Side-chain changes in a minibinder against 5-oxoprolinase subunit A

A tryptophan on a surface loop is the most distinctive residue of this site on 5-oxoprolinase subunit A from Pseudomonadota. Around it lie methionine and phenylalanine side chains, flanked by acidic residues and arginines. The binder is a helical protein of 93 residues. All structures and binding changes here are computed, not measured, and reflect how favorable each variant's predicted interface looks.

Target sequence: MNRRILLNCDMGESFGAWRMGDDEHAMPLVDQANLACGFHAADPLTMQRTVELALRHGVRIGAHPAYPDLAGFGRRHMACSPEEVRAQVLYQIGALEAFCRAVGTQVAYVKPHGALYNDLVRDDALLAAVLDACASYRKGLPLMVLALADNSRELQLADAADVPLMFEAFADRAYLSDGQLTPRRMAGAVHHDPERILDQALAIAAGEPFPDIDGKSLRLTADSLCVHGDNPESLAVLRRLRGKLDAL

Starting binder sequence: LSGLSKEELYEKIKELLPKFLKVFRKHFGKSVGGFNEKDQKKLEEAFLKHIKGVKRENLEELLEYLIDLFDNSNGHYSSEDYKEVMFFLMFVK

The tryptophan is target W18, and the binder surrounds it with F24, L43, F47, M86 and M90. The binder's fourth helix runs across the site, with charged residues near its beginning and hydrophobic ones toward its end. Each candidate is a mutation of the baseline, the best binder so far, and is compared with it.

The first candidate is F88L, and predicted affinity falls. Binder F88, on the fourth helix, rests against target A71, and their backbones share a hydrogen bond. Leucine keeps these interactions, so the contacts do not explain the loss.

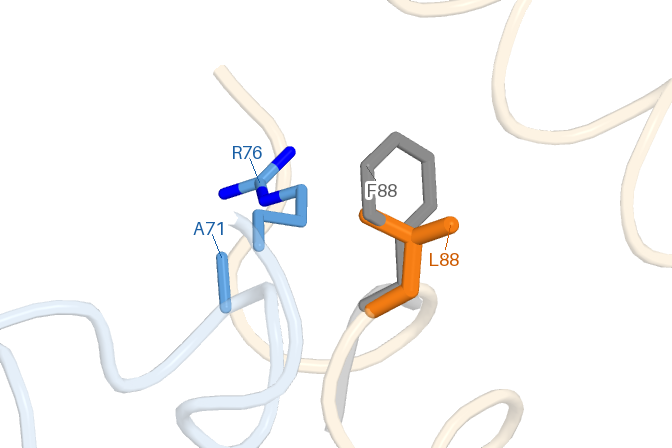
F88L near target A71 and R76, with the old side chain in gray, the new one in orange and target residues in blue. Each close-up shows one of several predicted models, with close polar atoms joined by dashes; the discussion ignores those that don't recur across predictions.

With K83Q, the modelled interface deteriorates sharply. Binder K83, also on the fourth helix, forms salt bridges with target E13 and D230, lies against target M20 and F73, and donates a hydrogen bond to the M20 backbone. Glutamine is shorter and neutral, so it cannot form such bridges, and the prediction finds no reliable placement for this binder.

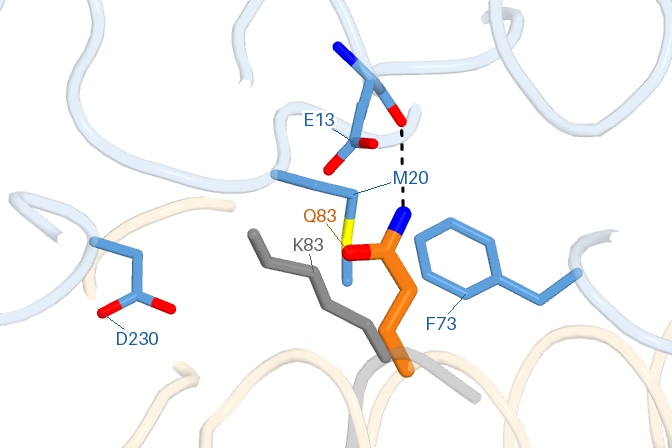
K83Q with target E13, M20, F73 and D230.

K83R also makes the modelled interaction much weaker. Arginine preserves the positive charge, yet no dependable binding geometry emerges. Its broad, flat guanidinium group may not fit where lysine's compact amine meets target E13 and D230. A substitution that conserves charge can still change shape considerably.

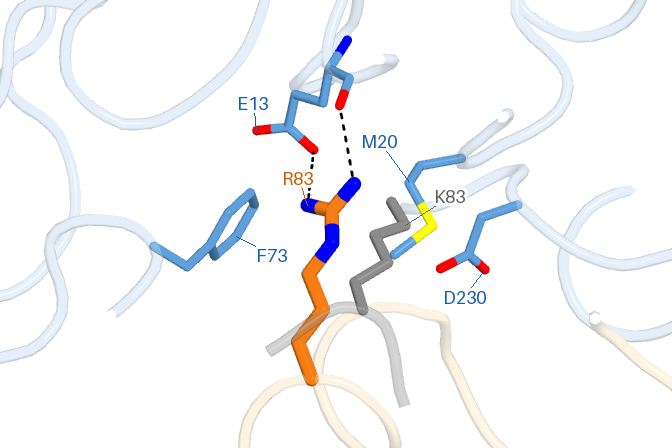
K83R with target E13, M20, F73 and D230.

After K83N, predicted affinity falls steeply, and the binder's position is again uncertain. Asparagine lacks lysine's charge and most of its carbon chain, so it probably serves neither the target's acids nor the nonpolar surface of target M20 and F73.

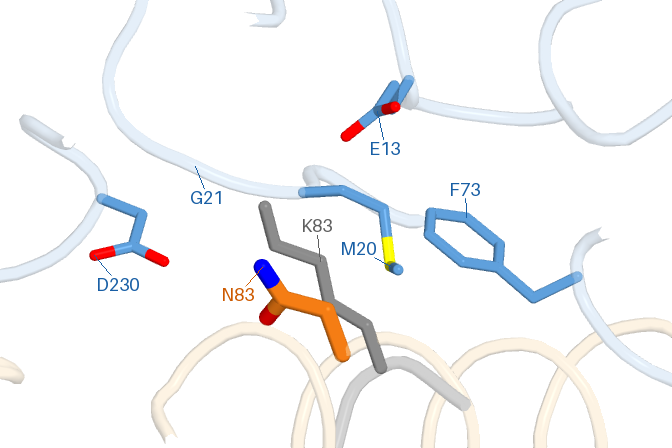
K83N among target E13, M20, G21, F73 and D230.

N74D leaves predicted affinity essentially unchanged. The position sits in a binder loop, where neither asparagine nor aspartate keeps a lasting contact with the target. The added charge appears to have no partner there, and the mutation is not carried forward.

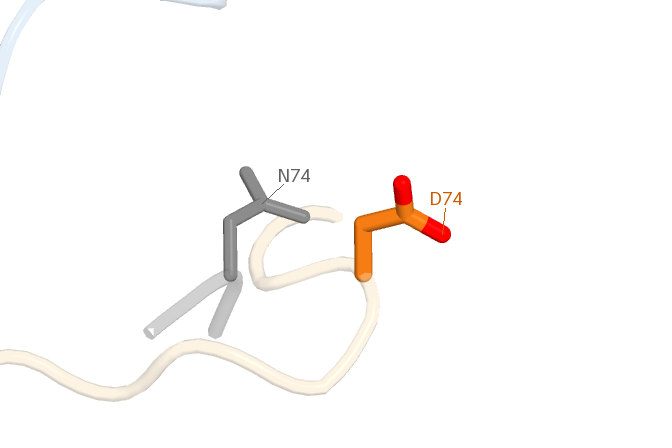
N74D, with the old binder laid onto the new pose and no target residue close enough to draw.

For F91W, the modelled interaction is about as strong as before. Binder F91, near the end of the fourth helix, sits against a hydrophobic patch of target F15, L70 and A71. Tryptophan covers the same residues without reaching new ones, while binder L43 loses touch with target W18. The larger ring is tolerated, but the baseline keeps phenylalanine.

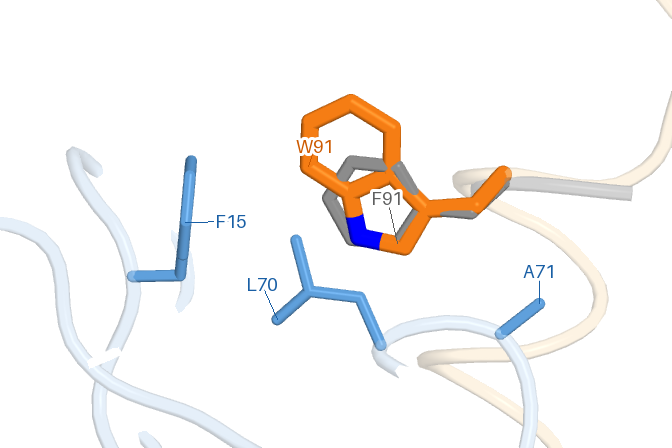
F91W beside target F15, L70 and A71.

F91Y makes predicted affinity fall a long way. Tyrosine still touches the same patch. Elsewhere, binder M86 leaves target W18, while binder H76 meets target H192 and binder D81 pairs with target R184. These shifts do not clearly account for so large a loss. One possibility is that tyrosine's hydroxyl is costly to bury against a nonpolar surface.

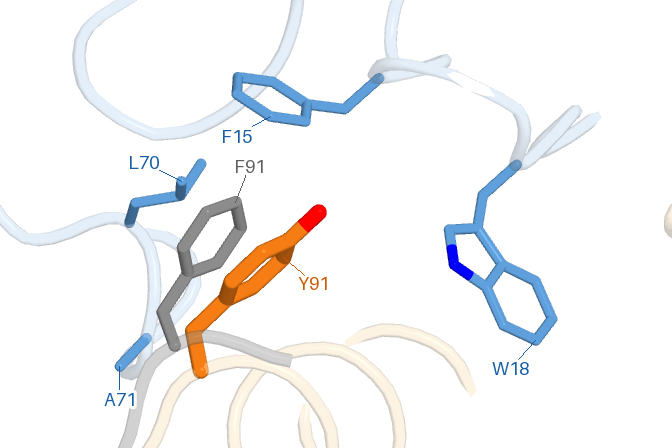
F91Y beside target F15, W18, L70 and A71.

With K83Y, the modelled interaction gets weaker. Tyrosine retains the packing against target M20 and F73 and hydrogen-bonds to the backbone of target G21, but the salt bridges to target E13 and D230 disappear. The retained packing may be why it costs less than glutamine, arginine or asparagine. Of these residues, only lysine seems to supply both fit and charge.

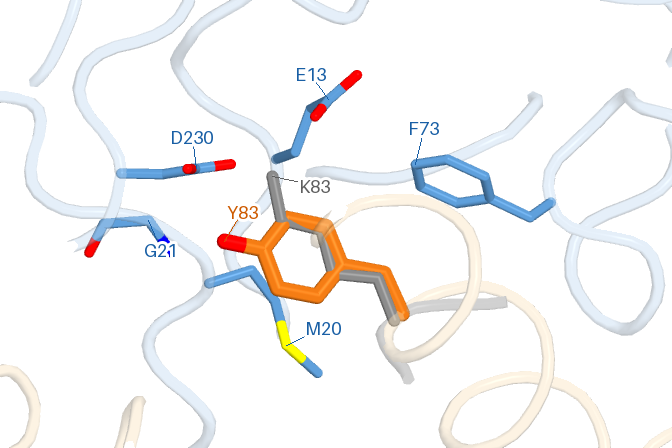
K83Y among target E13, M20, G21, F73 and D230.

F87D causes the modelled interface to deteriorate severely. Binder F87, in the middle of the fourth helix, nestles among target F15, M20, A41, L70 and F73. Aspartate abandons this hydrophobic pocket for a salt bridge with target R185, and the whole binder shifts. Binder L43 and F47 come off target W18, and binder E61 parts from target R76. New contacts with target A187, H192 and N231 apparently cannot make up for the vacated pocket.

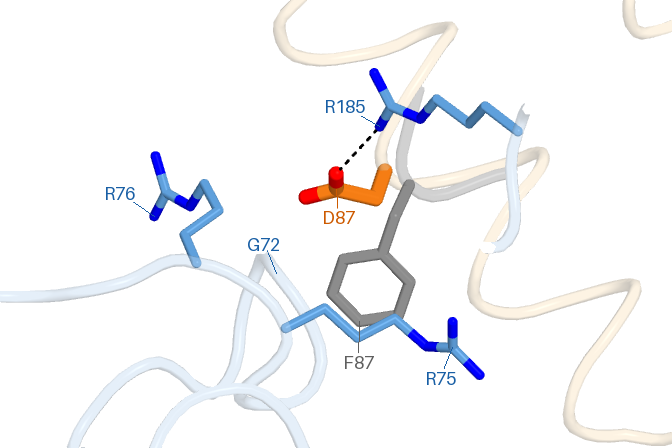
F87D near target G72, R75, R76 and R185, with the old binder laid onto the new pose.

Predicted affinity falls with F87E as well, though less steeply. Glutamate also pairs with target R185 and lies against target G72 and R76. The displaced binder gains backbone hydrogen bonds to target A17 and R19, but loses the salt bridges of its own E61 and D68, and its F47 leaves target W18. Both acids suggest that a charge is a poor substitute for the ring in this pocket.

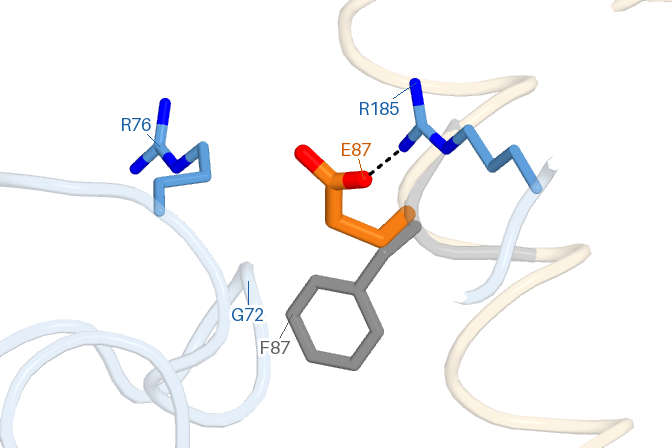
F87E near target G72, R76 and R185, with the old binder laid onto the new pose.

Under F88W, the modelled interaction becomes far weaker. Phenylalanine lay against target A71, whereas the tryptophan variant cannot be placed with confidence. The indole may be too bulky where the backbones approach closely. Together with the leucine result, this suggests a narrow preference for phenylalanine's size and shape.

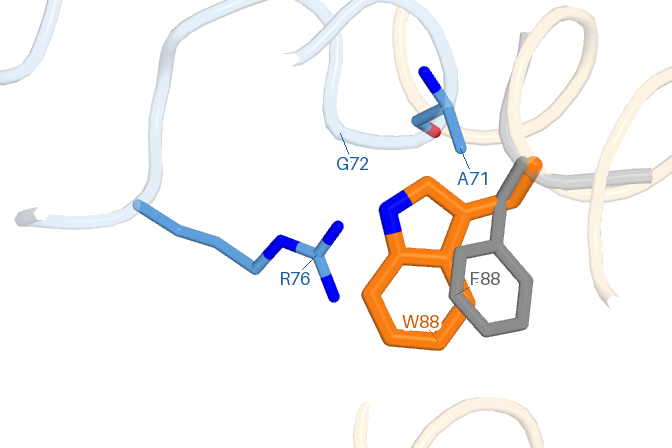
F88W with target A71, G72 and R76.

E84D makes the modelled interface deteriorate. Binder E84, on the fourth helix, lies along target F73 and R75 and forms salt bridges with target R75 and R185. Aspartate holds on to R75 alone, and binder D81 loses its own bridge to that arginine. The charge is the same, so the shorter reach is the likely cause.

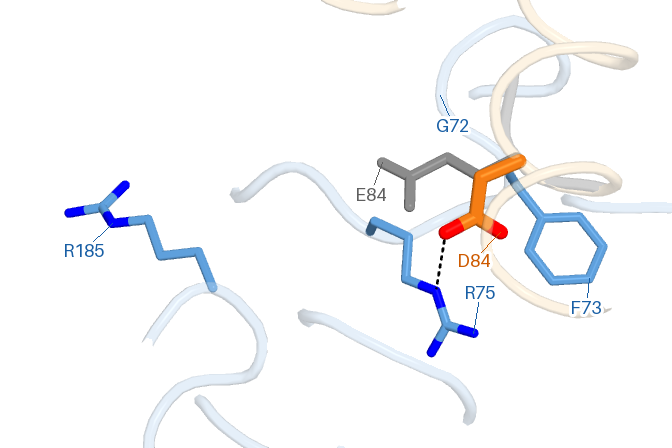
E84D with target G72, F73, R75 and R185.

Predicted affinity holds about level with M86F. At this fourth-helix position, phenylalanine touches target W18 and M20 just as methionine does, although binder F47 slips off W18. Either hydrophobic side chain seems adequate, and methionine stays in the baseline.

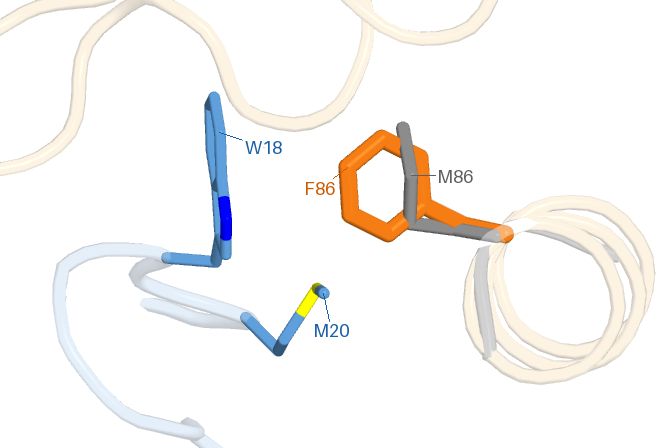
M86F beside target W18 and M20.

F91H weakens the modelled interaction. Histidine still meets target F15, L70 and A71, while binder E84 loses its salt bridge to target R185. Polarity offers a plausible reading of the position: the largely nonpolar phenylalanine and tryptophan suit this patch, and histidine and hydroxyl-bearing tyrosine do not.

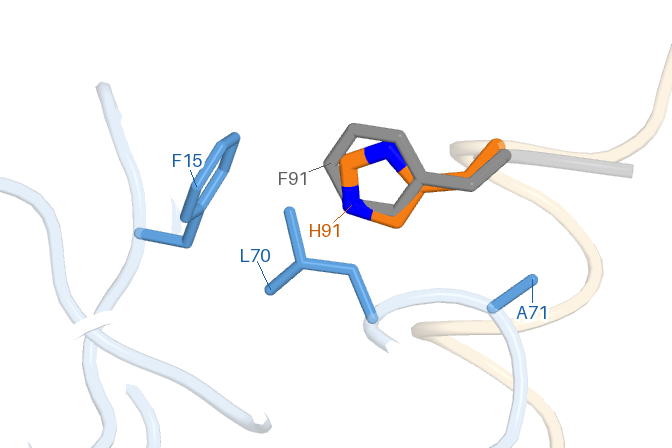
F91H beside target F15, L70 and A71.

With E80R, predicted affinity falls sharply. Binder E80, early in the fourth helix, sits close to the like charges of target E13 and D230, so reversing its charge looks attractive on paper. Yet the arginine variant yields no trustworthy complex. The long side chain might crowd the site or compete with binder K83 for those acids, though there is no reliable structure to confirm this.

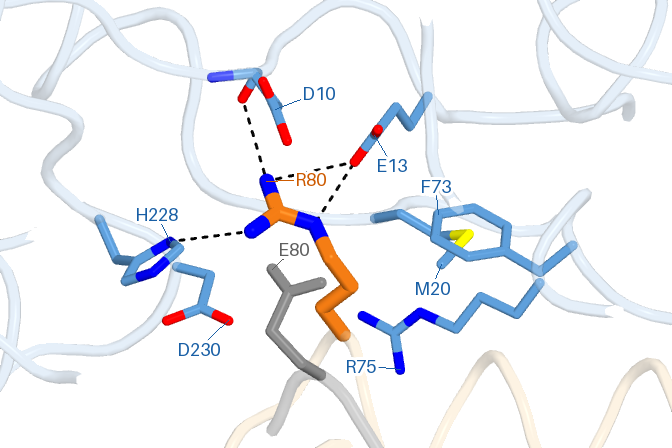
E80R among target D10, E13, M20, F73, R75, H228 and D230.

With V32M, predicted affinity rises. Binder V32, on the first helix, touches only target R19, whereas methionine reaches target W18 as well. Neighbouring binder S31 gains a hydrogen bond to the R19 backbone, while binder E84 loses its bridge to target R185. The longer, flexible side chain probably helps by covering more of the tryptophan. This candidate becomes the baseline.

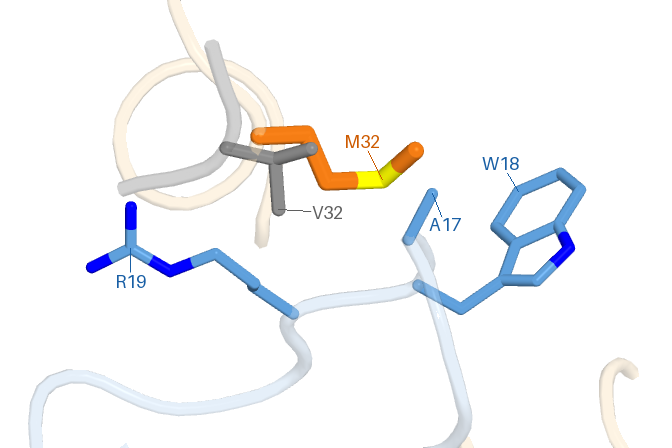
V32M beside target A17, W18 and R19.

When Y82I is added to that baseline, the modelled interface improves. Neither tyrosine nor isoleucine at this fourth-helix position stays in contact with the target, so the effect appears indirect. Binder H27 now meets target N231, binder H76 meets target H192, and binder M90 reaches target F15, while binder K83 gives up its hydrogen bond to the backbone of target M20. Isoleucine may subtly alter how the binder's helices settle together. The mutation is kept.

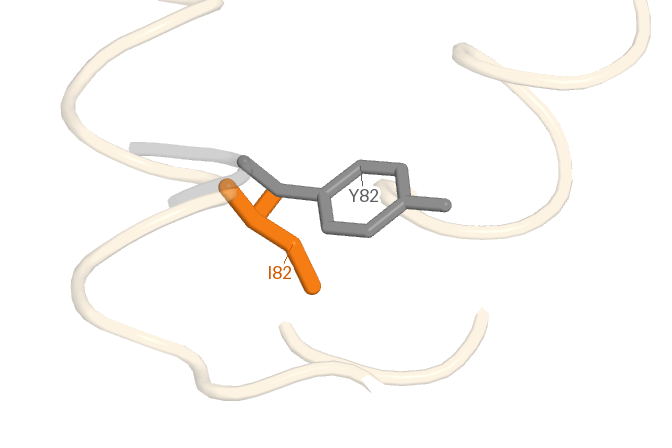
Y82I, with no target residue close enough to draw.

The best design overall is V32M+Y82I. Its predicted affinity is far above that of the starting binder, and its interface is modelled with confidence.

Final binder sequence: LSGLSKEELYEKIKELLPKFLKVFRKHFGKSMGGFNEKDQKKLEEAFLKHIKGVKRENLEELLEYLIDLFDNSNGHYSSEDIKEVMFFLMFVK

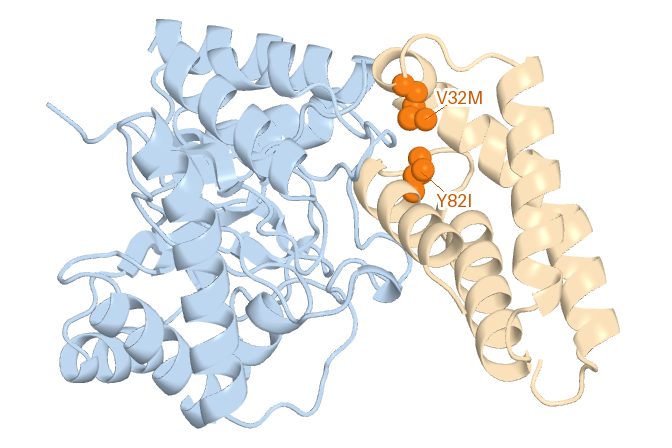
The whole final complex, with the target in pale blue, the binder in pale orange and the side chains from V32M+Y82I as orange spheres.

Against this target, the predictions favor a broad hydrophobic contact. Binder F87 fills the pocket lined by target F15, M20, A41, L70 and F73, and binder F88 fares better against target A71 than leucine or tryptophan. Binder position 91 takes phenylalanine or tryptophan, and position 86 takes methionine or phenylalanine. Around target W18, the models prefer methionine to valine at binder position 32, where it joins the binder's F24, L43, F47, M86 and M90. They also prefer isoleucine to tyrosine at binder position 82, away from direct contact.

Beside this surface, the predictions favor charges with the proper reach: lysine at binder position 83 for target E13 and D230, and glutamate at binder position 84 along target F73 and R75. The binder changes they disfavor include acids at 87, tyrosine or histidine at 91, a shortened acid at 84, arginine at 80 and every tested replacement of K83. In these models, a new salt bridge does not repay the loss of a well-filled hydrophobic pocket, and matching a charge is not enough unless the side chain also fits.